# A nanobody against a Myxococcales DUF503 protein

The surface this nanobody covers is a helix and a strand on a DUF503 domain-containing protein from a Myxococcales bacterium. The helix is largely polar and acidic, while the strand mixes polar and hydrophobic side chains.

Target sequence: MFVGVCRVDLGLHDNFSLKGKRSVVKRLIHRCRNRFNLAMNEVADNDNLTHAVIGFSVVGNDRAFVNSCINKIVDFIEIEAEGTLEHFTFEIENY

Starting binder: DVQLVESGGGLVNPGGSLRLSCAASGRPLSTDDVGWFRQAPGKEREFVVAIAASGITADAVSLEGRFTISRDNAKNTVYLQINSLRPEDTAVYYCASGERKGGGIGTDESNFDYWGQGTLVTVSS

Predicted starting complex, target first:
């Protein structure tokens, strides 16, 4: 069993309020949960108006499959985020 | 005839920093995903960090953010900045590139079509 764990860093250069940030992040998480079978939440920098840290995980029976899922999810985030995808860290472990 | 040439390797003290370069010829790196891998003596080659054609970067969690990739499209060159060097960072470092097919960055060696010869980094104890 393989589990992929990702941390995604978004720049929110047009945002001026915590309410605005929460709306942007919530919309993105909702869109991802509707499209993909994943667990996803905001996980750090909650008080930073211009940056968001989102974590997600996926599970599969094959490392290449999990890697492919991660790549598709990150591509979707790049397109759908109301901000700039700047960086991600990830790990795929066998359990 | 695509070539990737790494340079900048050498002997460094623990806690030091080093900047590696990967110069490409025969193909523009601006349209590729470019990654750095490393192979320590007696170990399998492992992913370090990559930059997509889009500018998105990815790194392995185990490296604790000490490895930073950047790209200079005008020079057709990719850089690896290594900070807070440790003896376990001793390895041959390889540059690799592959045509982006969409999506994010894959970390498997199979996502990269072209490989450099490697440059040795030795961190003294």
């Amino acid at each position: 069993m393989f589990v992929g764990v990702c941390r995604v860093d978004l720049g929110l250069h047009d945002n001026f309020s915590l309410k605005g940030k929460r709306s942007v992040v919530k919309r993105l998480i909702h869109r991802c949960r509707n499209r993909f079978n994943l667990a996803m939440n905001e996980v750090a920098d909650n008080d930073n108006l211009t940056h968001a840290v989102i974590g997600f995980s996926v599970v599969g029976n094959d490392r290449a499959f999990v890697n492919s899922c991660i790549n598709k999810i990150v591509d979707f985030i790049e397109i759908e985020a109301e901000g700039t995808l700047e960086h991600f860290t990830f790990e795929i472990e066998n359990y | 005839d695509v070539q990737l040439v790494e340079s900048g390797g050498g002997l460094v003290n623990p806690g030091g920093s080093l900047r590696l370069s990967c110069a490409a010829s025969g193909r523009p790196l601006s349209t590729d995903d470019v990654g750095w891998f490393r192979q320590a003596p007696g170990k399998e080659r492992e992913f370090v960090v990559a930059i997509a054609a889009s500018g998105i970067t990815a790194d392995a969690v185990s490296l604790e953010g000490r490895f930073t990739i950047s790209r200079d499209n005008a020079k057709n060159t990719v850089y690896l900045q290594i900070n807070s060097l440790r003896p376990e960072d001793t390895a041959v470092y390889y540059c690799a590139s592959g045509e982006r097919k969409g999506g994010g960055i894959g970390t498997d060696e199979s996502n990269f079509d072209y490989w450099g010869q490697g440059t040795l980094v030795t961190v003294s104890s």

The target's helix contributes N67, N71, V74, D75 and E78, and its strand runs from L85 to E91. Both chains are numbered sequentially, without an antibody numbering scheme. Every structure and outcome here is a prediction, with no experimental affinity data behind it.

Each mutant is made from the incumbent, the best design so far, and compared with it. The first incumbent is the starting binder, which has no reliably modelled position on the target.

## The CDR2 and CDR3 loops

Q: Evaluate I56N in the binder's CDR2: better binder, worse binder, or equivalent?

A: A worse binder, by prediction. A small amide replaces a hydrophobic side chain, but neither version docks convincingly, so contacts cannot explain the drop.

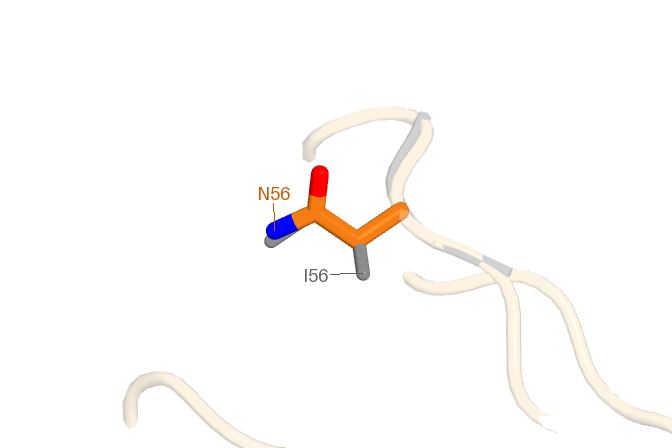
Binder mutation I56N, with the old binder overlaid on the new pose and no target residue near enough to draw; close-ups show the old side chain gray, the new one orange and target residues blue. Dashes in these pictures mark polar contacts in a single prediction; some don't hold up in repeat predictions, and the text doesn't count them.

Q: Does the binder bind the target better with D108N in CDR3?

A: No, it is predicted to bind worse. The mutation removes a negative charge while keeping the side chain's size, and the binder's placement stays uncertain.

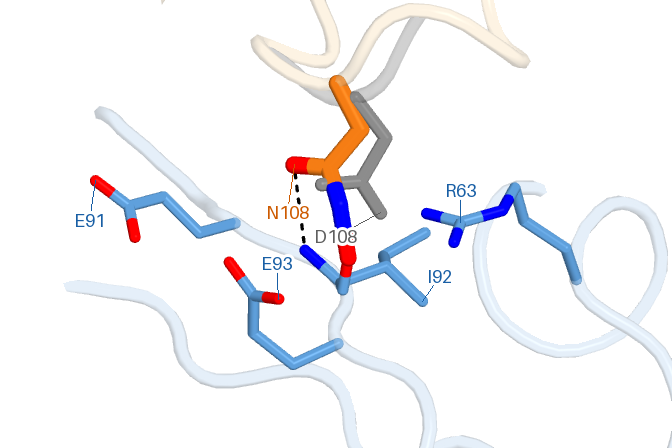
Binder mutation D108N, with the old binder overlaid on the new pose, near target R63, E91, I92 and E93.

Q: Would A58N in CDR2 help or hurt the interaction with the target?

A: It is expected to hurt. Asparagine adds bulk and hydrogen-bonding groups, but there is still no dependable complex in which to identify a partner for them.

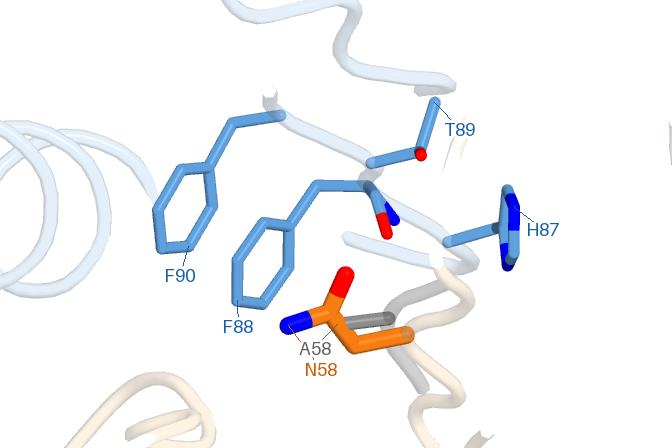
Binder mutation A58N with target H87, F88, T89 and F90.

Q: Say we engineer I56K into the binder. Gain, loss, or no real change in binding?

A: A predicted loss. Lysine could in principle pair with the target's acidic residues, yet the docking remains unresolved.

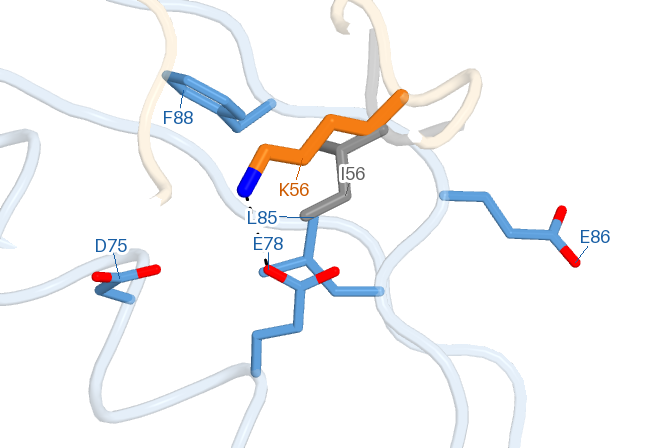
Binder mutation I56K with target D75, E78, L85, E86 and F88.

Q: How does I56R affect complex formation?

A: Complex formation is predicted to be disfavoured, again without a trustworthy arrangement. Since asparagine, lysine and arginine all trail isoleucine, this binder position may prefer a hydrophobic side chain.

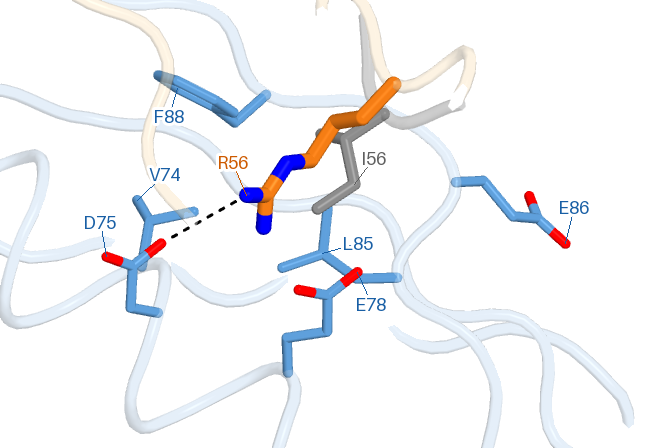
Binder mutation I56R with target V74, D75, E78, L85, E86 and F88.

Q: Does the A58K mutant retain, exceed, or fall short of the incumbent's binding?

A: It falls short in the prediction. A long, charged side chain in place of alanine leaves the binder unsettled, with no contacts to interpret. The starting binder remains the incumbent.

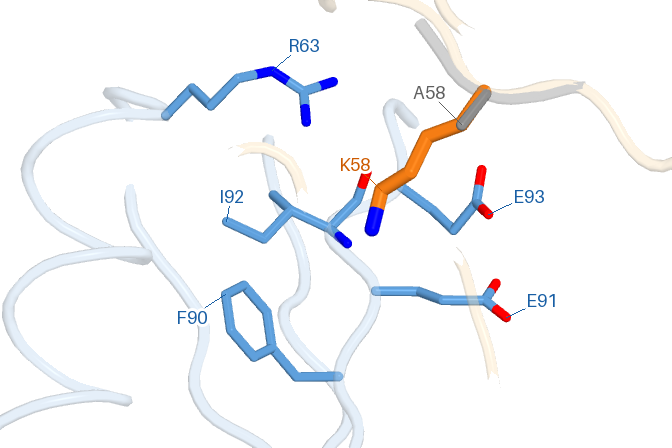
Binder mutation A58K, with the old binder overlaid on the new pose, near target R63, F90, E91, I92 and E93.

Q: Is the CDR2 mutant D59F a better binder, a worse one, or equivalent?

A: It is predicted to be far better. A defined complex appears, in which the binder's F59 rests against target T89 and makes backbone-to-backbone hydrogen bonds with target F88 and F90, as neighbouring strands do in a sheet. Those bonds need no aromatic ring, so phenylalanine may help indirectly, by favouring this alignment. D59F is carried forward.

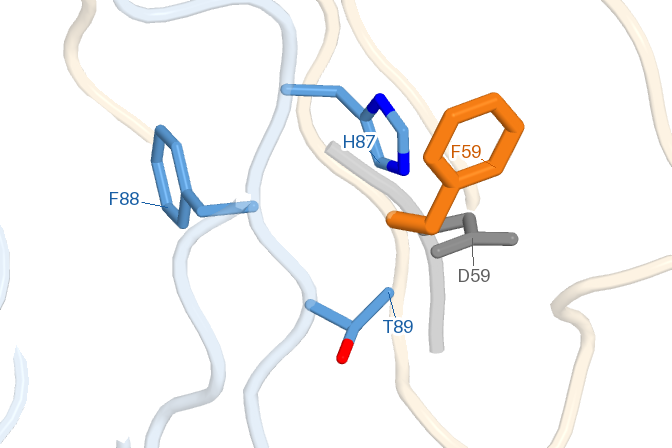
Binder mutation D59F with target H87, F88 and T89.

## The target's helix and strand

Q: Does G103K in CDR3 make the binder bind better?

A: No, computed binding is worse. The binder's glycine grazes target D75, and the lysine only grazes target E78, forming no salt bridge. Binder G104 gains a backbone hydrogen bond to target D75, but binder E64 loses its packing against target T89. The new charge seems to earn too little to offset the rearrangement.

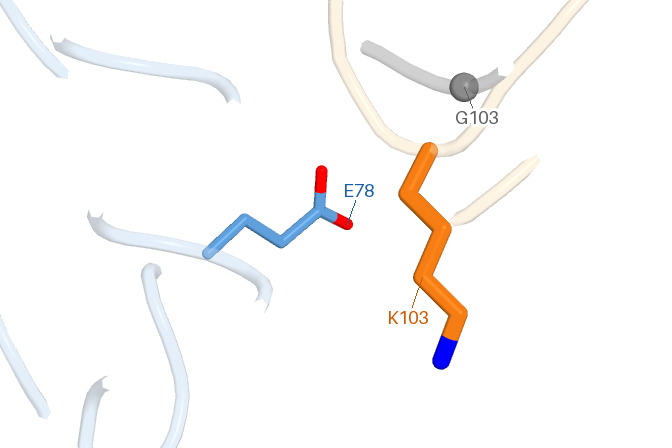
Binder mutation G103K with target E78.

Q: Would I56L help or hurt the interaction?

A: The prediction is that it hurts. The binder's isoleucine lies against target E78 and L85, whereas leucine leaves E78 and meets L85, H87 and F88. Binder T107 also loses a backbone hydrogen bond to target N71. In this incumbent, the shift toward the strand may weaken the hold on the helix.

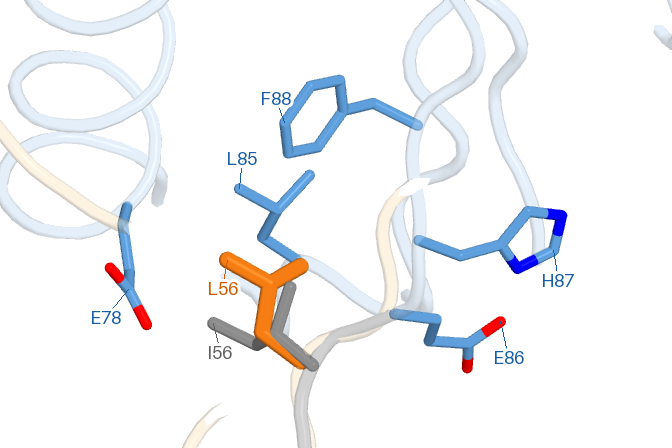
Binder mutation I56L with target E78, L85, E86, H87 and F88.

Q: Say we put A52F into CDR2. Gain, loss, or no real change?

A: A large predicted gain. The binder's alanine makes no lasting contact, while phenylalanine reaches target F88, plausibly filling a space with aromatic packing. Binder V61 adds a backbone hydrogen bond to target E91, and binder I105 settles against target N71 and D75. The incumbent now carries A52F/D59F.

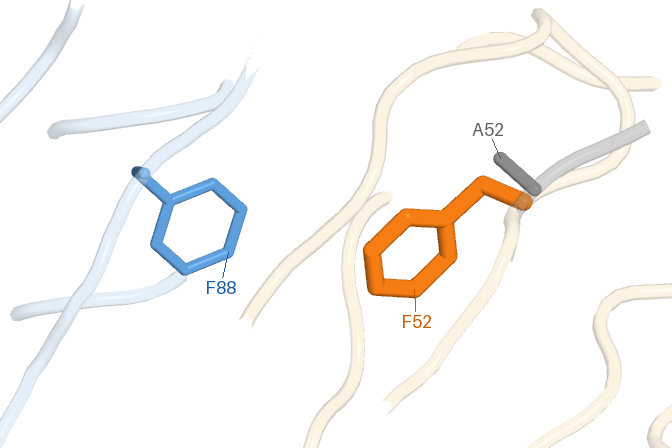
Binder mutation A52F with target F88.

Q: What does F52T do to complex formation?

A: It is predicted to disfavour it strongly. Threonine loses the contact with target F88, and binder V61 loses its bond to target E91. Binder I105 gives up packing on target N71 and a backbone hydrogen bond to D75. A new backbone bond from I105 to N71 and a salt bridge from binder R100 to target D75 do not compensate. Like alanine, threonine appears too short for this position.

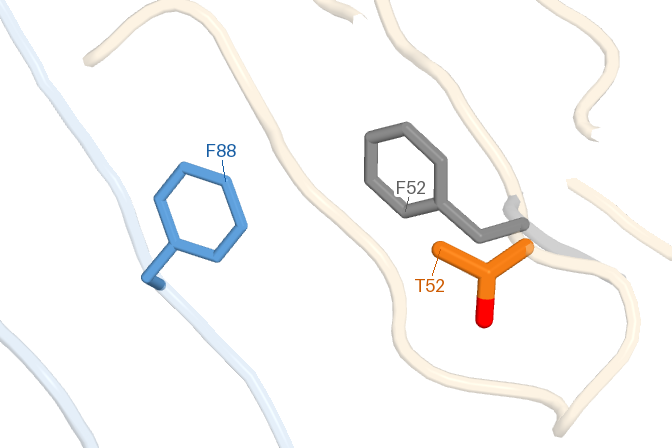
Binder mutation F52T with target F88.

Q: Does the CDR3 mutant G106T retain, exceed, or fall short of the incumbent's binding?

A: It is computed to fall short. Glycine and threonine both merely brush target N71, but the neighbouring binder I105 loses its packing on target N71 and D75. Glycine may permit a loop shape that a branched side chain resists.

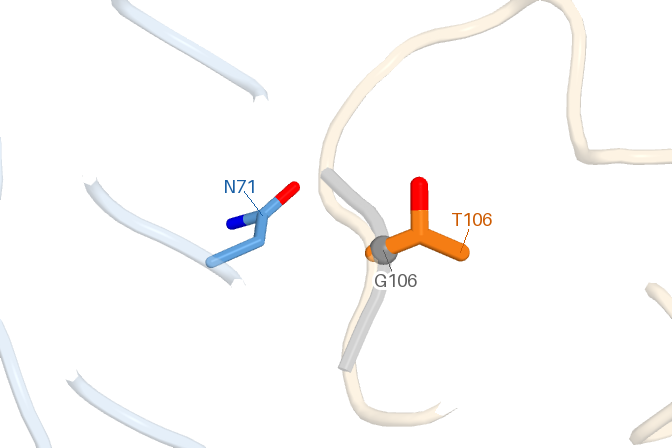
Binder mutation G106T with target N71.

Q: Evaluate F59D, which restores the starting residue: better, worse, or equivalent?

A: Better, by prediction. Aspartate keeps the backbone pairing with target F88 and F90, adds hydrogen bonds to H87 and T89, and nestles against H87. Binder T57 gains hydrogen bonds to target H87, and binder V61 a backbone bond to target T89. In exchange, binder E64 loses its salt bridge to target R7 and its contact with T89, and binder I105 comes off target N71.

Aspartate trails phenylalanine while binder position 52 is alanine, but leads once F52 is present. A likely reading is that with F52 steadying the complex, aspartate can exploit the strand's polar side chains. This mutant becomes the incumbent.

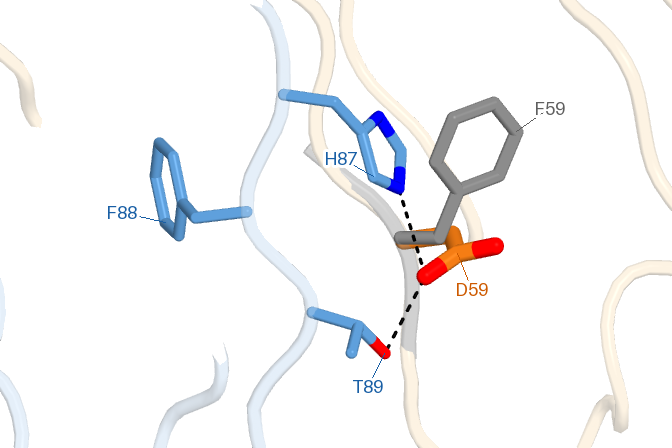
Binder mutation F59D with target H87, F88 and T89.

Q: Does the binder bind better with T107H in CDR3?

A: No, it is predicted to bind far worse. The binder's threonine spans helix and strand, hydrogen bonding to target N67 and N71 while lying against F88 and F90. Histidine still engages N67 and F90 but loses N71 and F88. Its larger, flat ring probably fits poorly where a compact hydroxyl and methyl serve both surfaces.

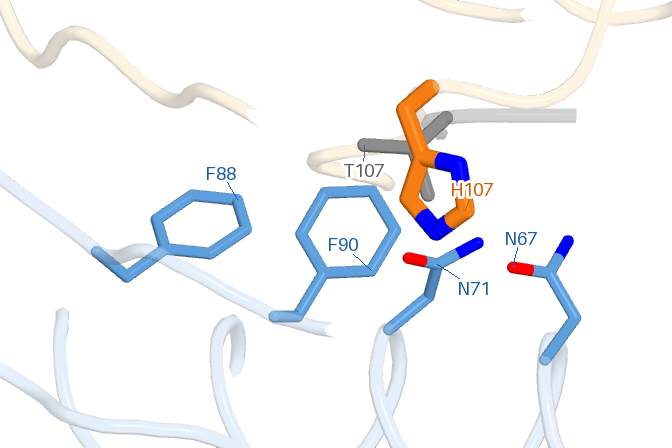
Binder mutation T107H with target N67, N71, F88 and F90.

## Around the target's N67, D75, E78 and F88

Q: Would G104L in CDR3 help or hurt?

A: Neither, really, in the prediction. The binder's glycine skims target D75, and leucine makes fuller contact with it. A hydrophobic side chain probably gains little against a carboxylate, and the incumbent stays.

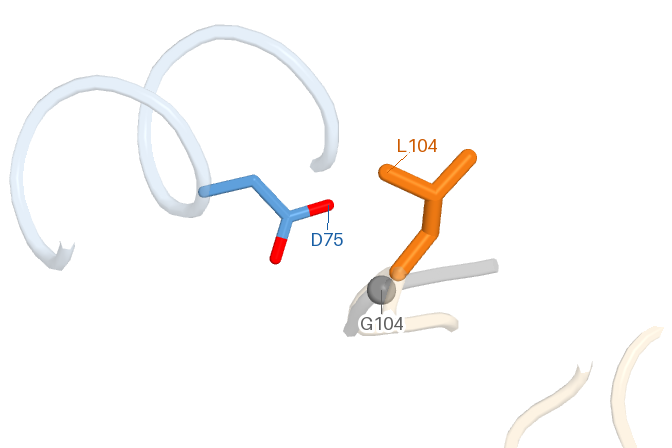
Binder mutation G104L with target D75.

Q: Say we build S54R into CDR2. Gain, loss, or no real change?

A: No real change is predicted. Serine hardly reaches target E78, while arginine lies along it and forms a salt bridge. Binder I105 also regains contact with target N71. The cost of ordering and desolvating the arginine may cancel these benefits, and S54R is not kept.

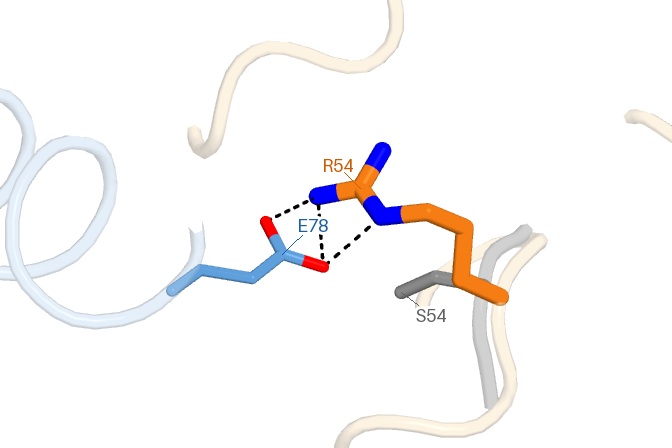
Binder mutation S54R with target E78.

Q: What is the effect of A58I on complex formation?

A: Complex formation is predicted to be strongly disfavoured. The binder's alanine sits against target F88, between the strand-pairing binder residues T57 and D59. With isoleucine, the binder no longer docks reliably. Asparagine and lysine also fare worse here, in the starting binder, which suggests there is little room beyond a methyl group.

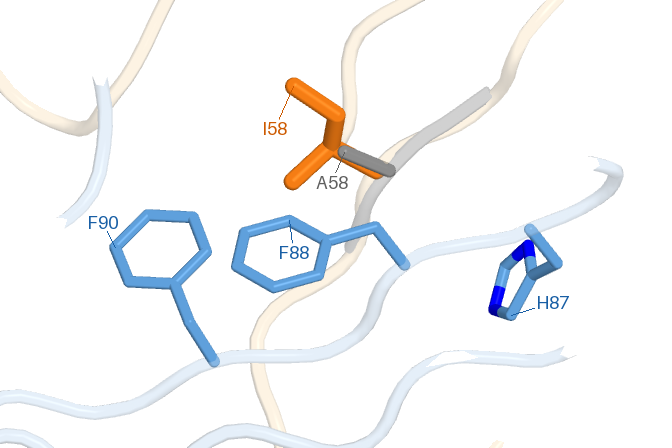
Binder mutation A58I with target H87, F88 and F90.

Q: Does the D108E mutant retain, exceed, or fall short of the incumbent's binding?

A: It roughly retains it, as modelled. The longer acid turns a glancing contact with target N67 into packing, and binder I105 picks up target V74. Neither brings a clear advantage, so the incumbent stands.

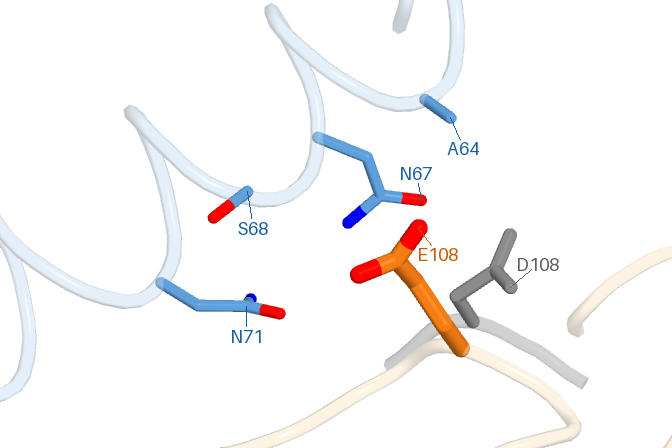
Binder mutation D108E with target A64, N67, S68 and N71.

Q: Evaluate I56L in the present incumbent: better binder, worse binder, or equivalent?

A: Equivalent, by prediction. Isoleucine contacts target E78, L85 and F88, and leucine trades E78 for E86 and H87. Binder S54 now hydrogen bonds to target E78, and binder I105 meets target N71 and V74. These helix contacts may explain why the swap is tolerated here despite its earlier cost. The incumbent is unchanged.

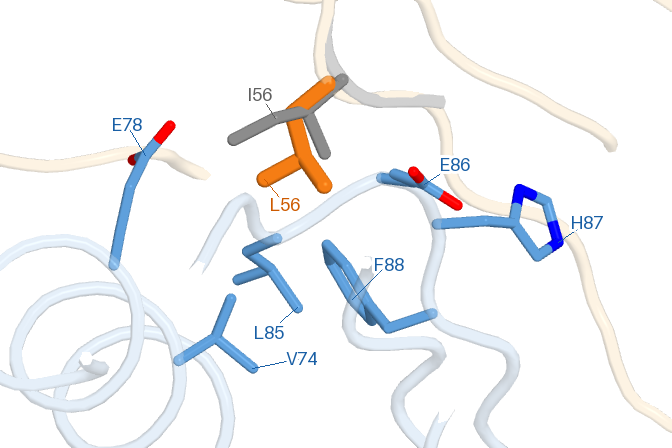
Binder mutation I56L with target V74, E78, L85, E86, H87 and F88.

## The whole interface

The best design differs from the start only by A52F, since D59F is later reversed. It has a confidently modelled interface and is predicted to bind far better than the starting binder.

Best design: DVQLVESGGGLVNPGGSLRLSCAASGRPLSTDDVGWFRQAPGKEREFVVAIFASGITADAVSLEGRFTISRDNAKNTVYLQINSLRPEDTAVYYCASGERKGGGIGTDESNFDYWGQGTLVTVSS

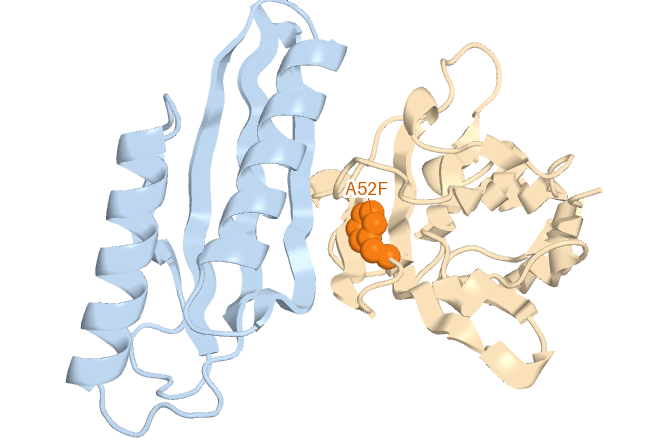
The final complex, with the target pale blue, the binder pale orange and the A52F side chain as orange spheres.

The predictions favour a binder that pairs its backbone with the target's strand and covers F88 and F90. Binder T57, D59 and V61 supply the pairing, and binder S62 hydrogen bonds to target E91. Binder F52, I56, A58, I105 and T107 surround target F88, while binder F47, V61 and T107 cover target F90. On the target's helix, binder T107 bonds to N67 and N71, and binder I105 to D75.

The favoured binder side chains are a large aromatic at 52, a branched hydrophobic residue at 56, a small one at 58 and a compact threonine at 107. With F52 in place, aspartate at 59 suits the target's H87 and T89. The predictions argue against shrinking 52, making 56 polar, enlarging 58 or 107, or replacing the glycines at 103 and 106. Extra contact with the target's helix from binder positions 54, 104 or 108 is tolerated but brings no clear predicted gain.